# A nanobody against a cell division protein from Aminiphilus

The starting design was a 126-residue nanobody that lay against a largely hydrophobic surface of a cell division protein from Aminiphilus, possibly a single domain of it. Every structure and binding effect described here was computed, and none was measured.

Target: MDERTYETLVLGTRLFIDLWSVKGFVPVNCEHPEDVRTVWSRLVEERVAFILVEEGWFERLPHPVKQRIHHMGRPVWVPFPDMKLRED

Starting nanobody: QVQLQESGGGLVAAGGSLRLSCAASGNTFGILIMGWYRQAPGKERELVASIVGKNNAFYADSVKGRFTISRDNAKNTVYLAMASLKPEDTAVYYCAAGTPGALLGYFRDSELYDYWGQGTQVTVSS

Structure prediction before any mutation:
Amino acid sequence: MDERTYETLVLGTRLFIDLWSVKGFVPVNCEHPEDVRTVWSRLVEERVAFILVEEGWFERLPHPVKQRIHHMGRPVWVPFPDMKLRED
Amino acid sequence: QVQLQESGGGLVAAGGSLRLSCAASGNTFGILIMGWYRQAPGKERELVASIVGKNNAFYADSVKGRFTISRDNAKNTVYLAMASLKPEDTAVYYCAAGTPGALLGYFRDSELYDYWGQGTQVTVSS
């Protein structure tokens, strides 16, 4: 597929999703990482290329899910901290 | 803000190898994506390779298998190892860096990158 059909999703807490959806990322509502299975089919749709994910949210995913993400190779999950708050 | 400085360009015979480096300095917090673009005379600037985070590399079809992008996060430096060079690889090579916005264009929309280097010339003689 060419780049015109690809989607870039965003996952995280509501605040993270709202911040990045303003910039054009497509929100997926799953505030609790333990519920990721309920949205999994959306996350792995063929046209999804990237998932921008709040770092803390991503780290709380069950280890088997993280292993599956790594093994699949696509979509590429991209953990990102909140730049505006910067870590203490 | 962030300054990008390329190095490693030059003249090389076809079939040869070069390694480009791009060092980022300044406030590099939040730089998620780094990559290489090139522009040959009379042509549009085109993606060569991008790296997201530490290990997720993406390549233009024309360089796949010949070029390797890598990143040293400790020095905020990205590298492009170029092998099996062809005269068609002759171009000015530009380093680019950005926040997550660059993902939205699948690395091909140069306006989504926040920072650019000045470029380094690569010339491949036949």

Residues are numbered sequentially along each chain, without an antibody scheme.

CDR3 made most of the contacts. Its P100 rested against target W20, L52 and F80, while L103 met target F25 and F50, and L104 met target T8, G24 and F25. Binder Y106 lay across target E3, Y6, A49 and F50, binder F107 also touched F50, and binder R108 formed a salt bridge with E3.

In CDR1, F29 reached target M83 and R86, and L32 covered target V78 and F80. In CDR2, V52, N56 and F58 met target V78, V76 and F50, respectively.

Each mutant was built from and compared with the parent, meaning the best design up to that point. All mutations are in the nanobody.

## F29Y/Y106M

The F29Y/Y106M mutant was predicted to be a much worse binder than the parent, and it could not be placed reliably. It added a hydroxyl beside target M83 and R86 and replaced the ring lying over target Y6, A49 and F50 with a flexible chain. Losing that flat surface may have mattered, but the two effects were not separated.

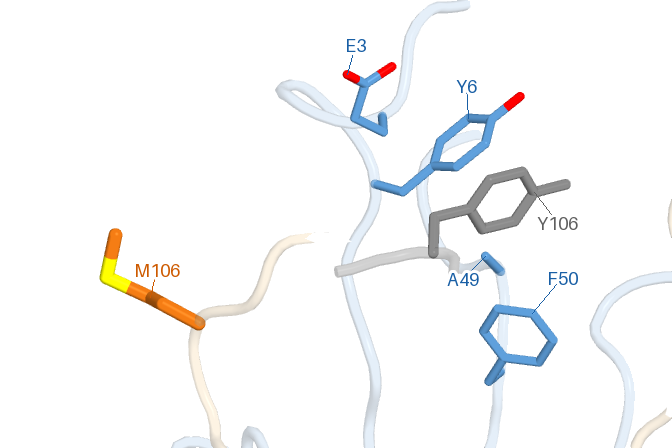
Y106M, overlaid on the parent's pose, near target E3, Y6, A49 and F50, with the old side chain gray, the new one orange and target residues blue. Here and below, any dashes link polar atoms that lie close in one sampled model; the text follows the consensus of the predictions, so the two can differ.

## L103E

Modelled binding after L103E moved sharply downward, leaving no dependable pose. The leucine had sat against target F25 and F50, where a carboxylate would probably lose water without gaining a partner.

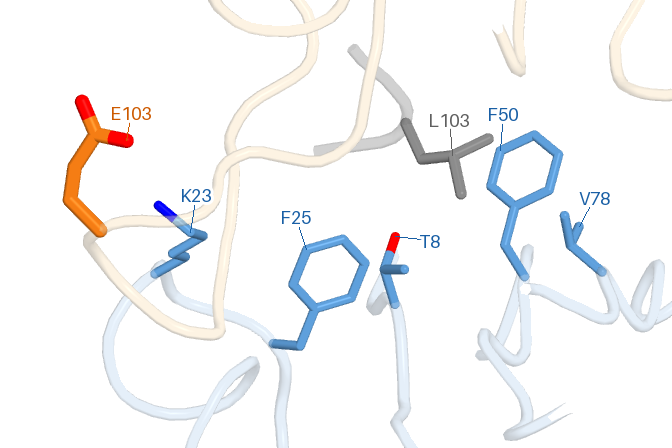
L103E, overlaid on the parent's pose, near target T8, K23, F25, F50 and V78.

## G30I/L103I

For G30I/L103I, predicted affinity declined steeply, and the placement became uncertain. Binder G30 had only grazed target F80, while L103 had engaged target F25 and F50. Added bulk in CDR1 or the shifted branch point in CDR3 could each have spoiled the fit.

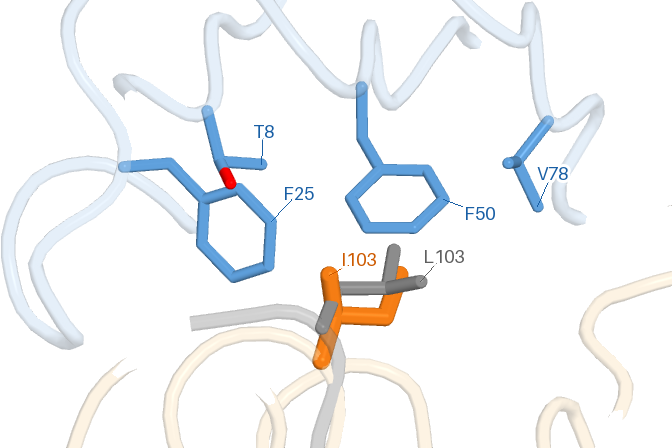
L103I with target T8, F25, F50 and V78.

## F29L

F29L strongly destabilized the computed complex, which had no convincing arrangement. The phenylalanine had lain against target M83 and R86, and leucine may have lacked the reach or flat face to replace it.

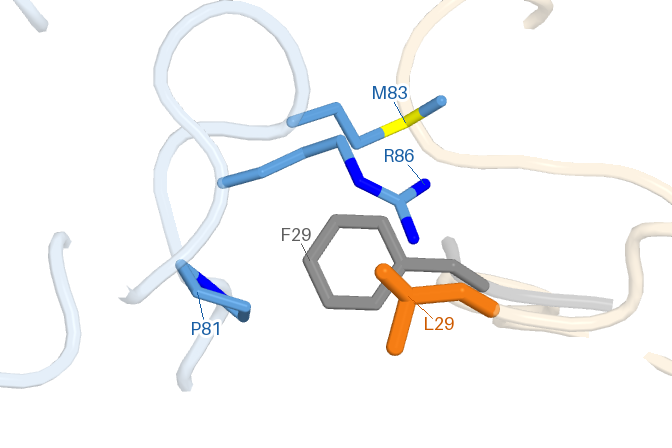
F29L, overlaid on the parent's pose, near target P81, M83 and R86.

## F58L

F58L was predicted to reduce affinity, and its pose was unresolved. This CDR2 ring had touched target F50, an aromatic pairing that a smaller aliphatic group probably could not reproduce.

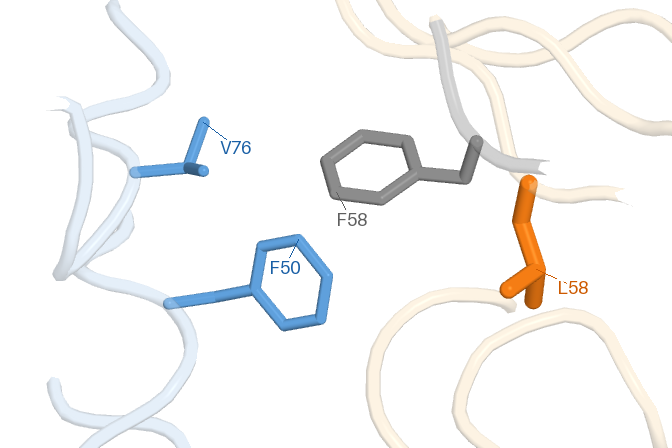
F58L with target F50 and V76.

## F29Y/F107L

For F29Y/F107L, predicted binding was higher, and this mutant became the parent. Binder Y29 kept target M83 but not R86, and binder L107 still met target F50. The salt bridge from binder R108 to target E3 disappeared, so it was apparently dispensable.

These contacts did not explain the gain, and neither mutation could be credited alone. The tolerance of tyrosine here did cast suspicion on Y106M in the earlier pair.

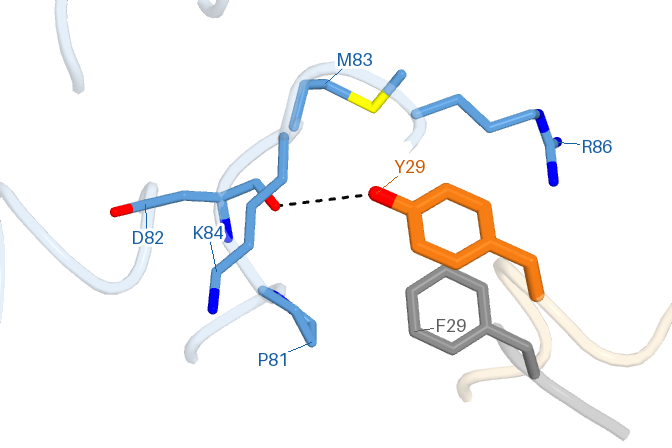
F29Y with target P81, M83 and R86.

## L104V

The L104V mutant was expected to bind far less well than its parent and had no trustworthy pose. In CDR3, the leucine had reached target G24 and F25. Valine is shorter and branches beside the backbone, which may have prevented that fit.

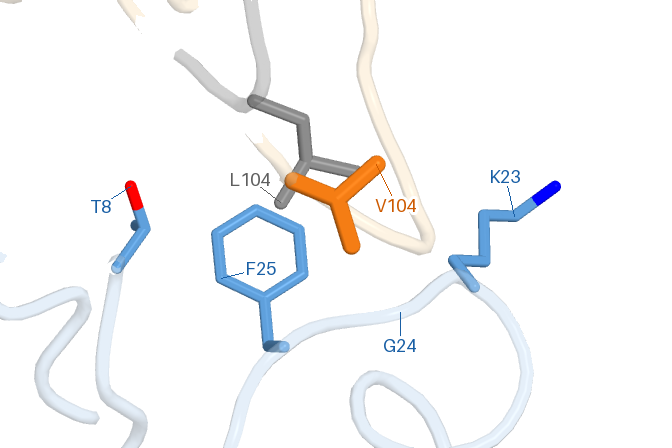
L104V, overlaid on the parent's pose, near target T8, K23, G24 and F25.

## P100L

After P100L, modelled binding fell a long way, and the nanobody could not be positioned with confidence. The proline had nestled among target W20, F25, L52 and F80. Leucine is also hydrophobic, so proline's compact shape or its restraint on CDR3 probably mattered.

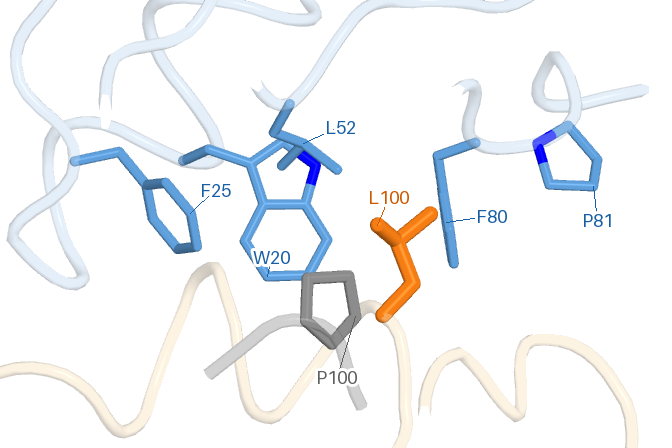
P100L, overlaid on the parent's pose, near target W20, F25, L52 and F80.

## F58Y/L104A

With F58Y/L104A, computed affinity declined greatly, and no reliable pose emerged. The pair added a hydroxyl near target F50 and removed most of the side chain facing target G24 and F25. The truncation was a plausible cause, given L104V, but was not isolated.

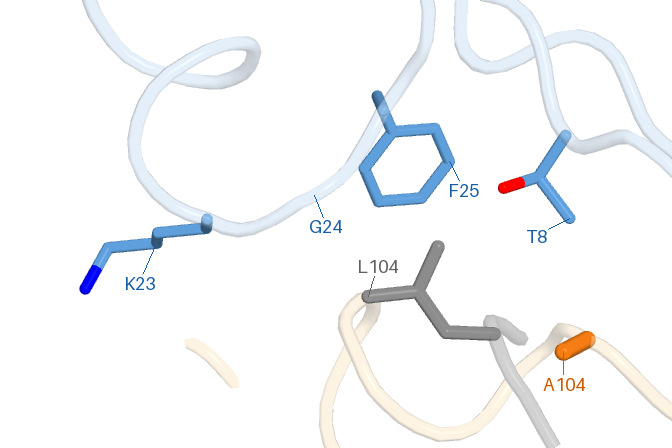
L104A with target T8, K23, G24 and F25.

## L104P

L104P severely destabilized the predicted complex and left its geometry in doubt. Proline restricts the backbone and, like valine and alanine, is shorter than leucine. All three results were consistent with a need to reach target G24 and F25.

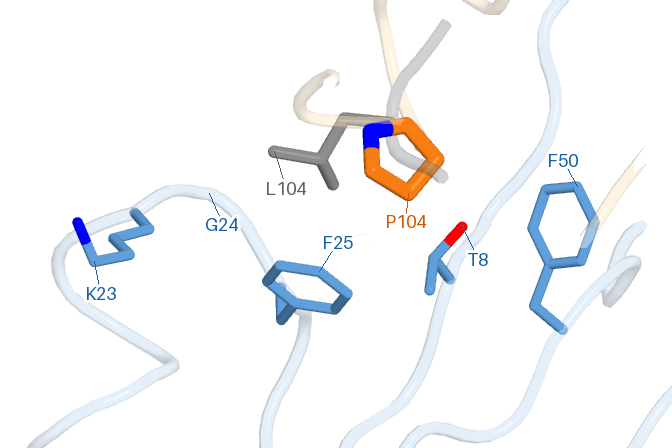
L104P with target T8, G24, F25 and F50.

## L32F/P100F

L32F/P100F was modelled as a large loss of affinity, with no settled placement. Binder L32 had covered target V78 and F80, and binder P100 had shared F80 within its hydrophobic patch. Two new rings may have crowded this area, although losing the proline could have been enough.

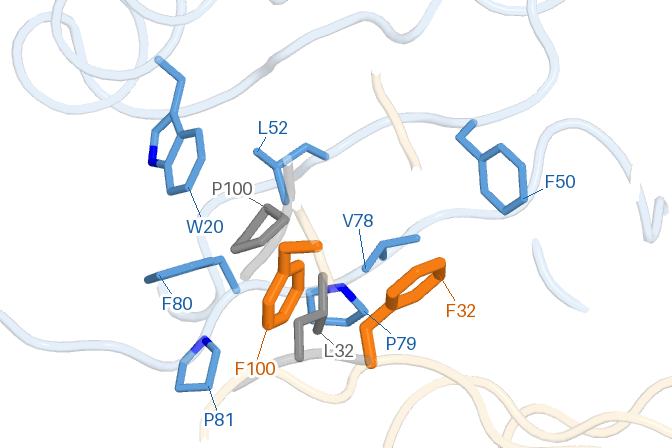
L32F and P100F with target W20, L52, V78 and F80.

## L32V

For L32V, computed binding was higher, and the mutation was carried forward. The smaller CDR1 side chain still touched target V78 and F80. Elsewhere, binder Y29 gained target P81, binder V52 traded target V78 for F50, and the backbone of binder L103 formed a hydrogen bond to target T8. Less bulk may have let the loops settle more favorably.

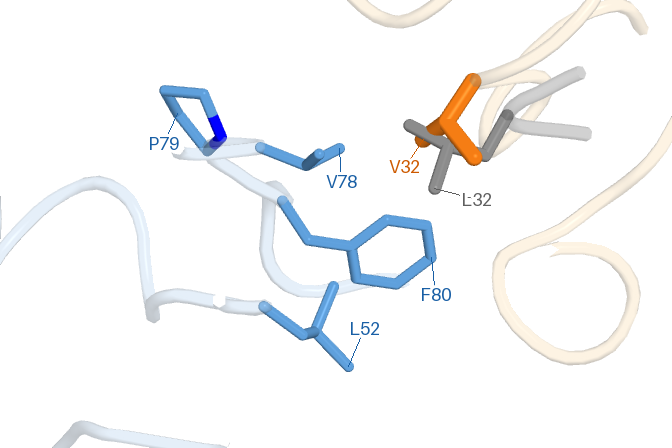
L32V with target L52, V78, P79 and F80.

## Y106R

The Y106R mutant was a worse predicted binder than its parent. The arginine formed a salt bridge with target E3 but gave up the tyrosine's contacts with target Y6, A49 and F50. Binder L104 gained target G24, while binder L103 lost target F25. The ion pair apparently did not repay the lost packing.

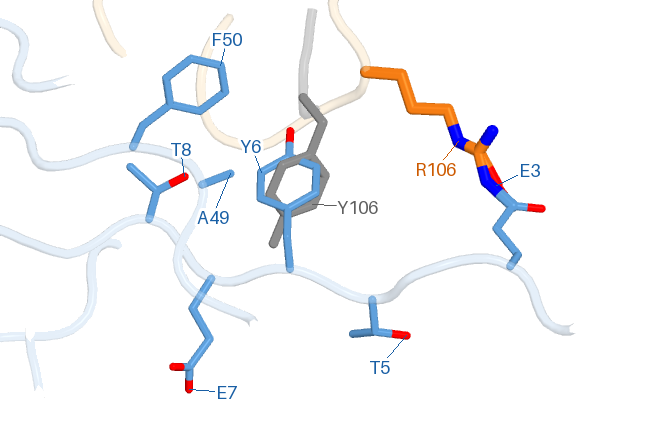
Y106R with target E3, Y6, A49 and F50.

## I33V

Modelled binding after I33V moved upward, making this mutant the parent. Neither side chain at this CDR1 position touched the target consistently, and binder L103 lost its contact with target F25. The contacts did not account for the gain, which may have come from packing within the nanobody.

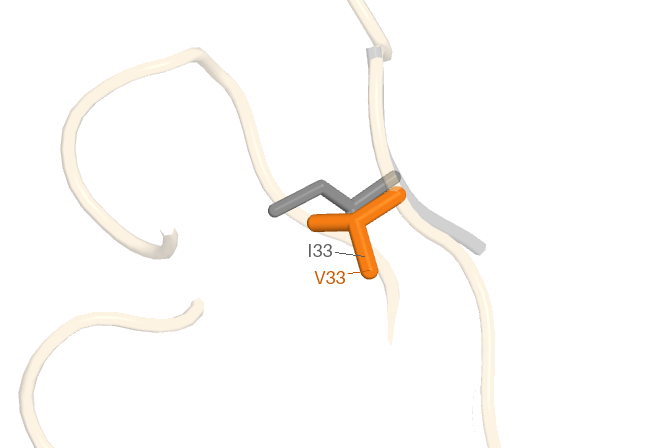
I33V, with no target residue close enough to be drawn.

## Y29F/P100I

For Y29F/P100I, expected affinity declined sharply. Binder F29 met target R86, whereas Y29 had met P81. Binder I100 retained target W20, L52 and F80 and added F25, so broader contact did not guarantee a better result. Earlier proline replacements made P100I the likelier cause, though the reversion could have contributed.

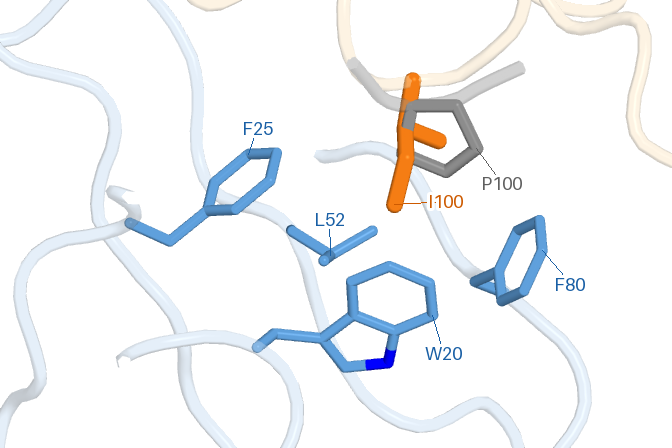
P100I with target W20, F25, L52 and F80.

## Y106H

Y106H greatly destabilized the modelled complex. Binder H106 and G105 each gained a backbone hydrogen bond to target Y6, but the packing against target Y6, A49 and F50 vanished. As with arginine, new polar contacts seemed a poor exchange for tyrosine's broad ring.

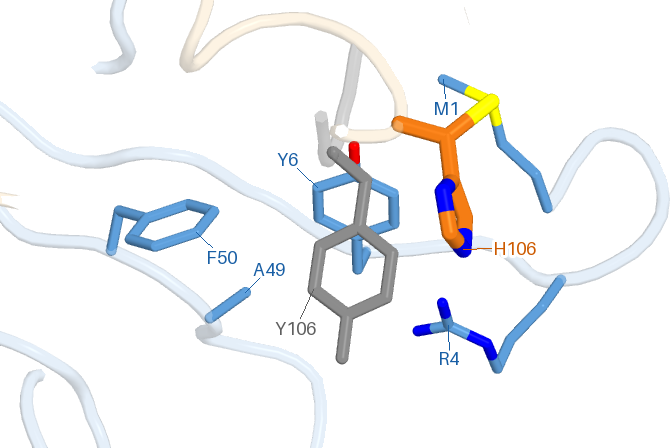
Y106H with target Y6, A49 and F50.

## F58Y/L103K

F58Y/L103K was predicted to weaken binding substantially and yielded no credible pose. Binder F58 had touched target F50 and V76. Binder L103 had touched target F50 and V78, with its backbone bonded to T8. A charge in this greasy site was probably costly, as with glutamate, but F58Y was never tested alone.

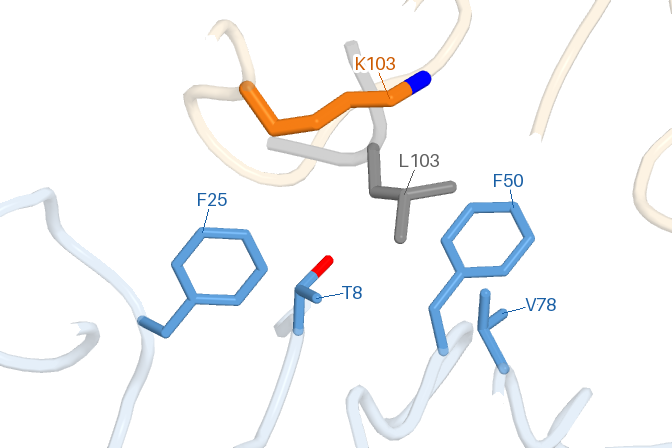
L103K, overlaid on the parent's pose, near target T8, F25, F50 and V78.

## The resulting design

The best design was F29Y/L32V/I33V/F107L. It was predicted to bind far better than the starting nanobody, with a confidently modelled interface.

Final nanobody: QVQLQESGGGLVAAGGSLRLSCAASGNTYGIVVMGWYRQAPGKERELVASIVGKNNAFYADSVKGRFTISRDNAKNTVYLAMASLKPEDTAVYYCAAGTPGALLGYLRDSELYDYWGQGTQVTVSS

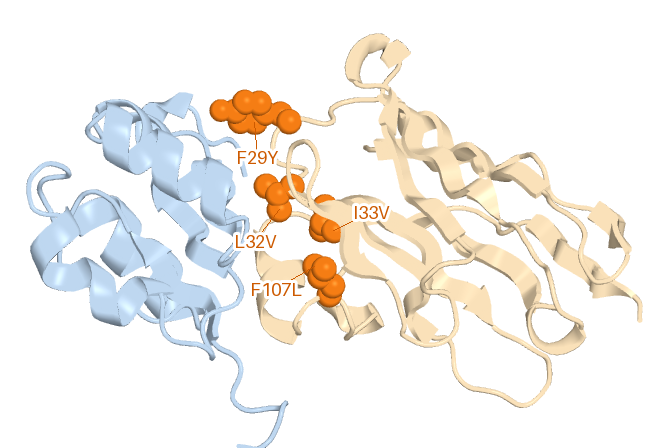
The whole final complex, with the target pale blue, the binder pale orange and side chains that differ from the start as orange spheres.

## What the predictions favored

The predictions favored hydrophobic side chains of particular shapes. Target F50 was the hub, touched by binder V52, F58, L103, Y106 and L107. In CDR3, the preferred residues were proline at 100 against target W20, L52 and F80, leucine at 103 against F50 and V78, leucine at 104 against F25, and tyrosine at 106 across Y6, A49 and F50. Leucine sufficed at 107.

Elsewhere on the binder, they favored an aromatic ring at 29, which ended as tyrosine beside target P81, and phenylalanine at 58 against target F50 and V76. Valine was preferred at 32, over target V78 and F80, and at 33, away from direct contact.

They argued against replacing binder P100, shortening L104, putting charge at 103, substituting leucine for the rings at 29 or 58, and trading the packing of Y106 for a salt bridge or hydrogen bonds.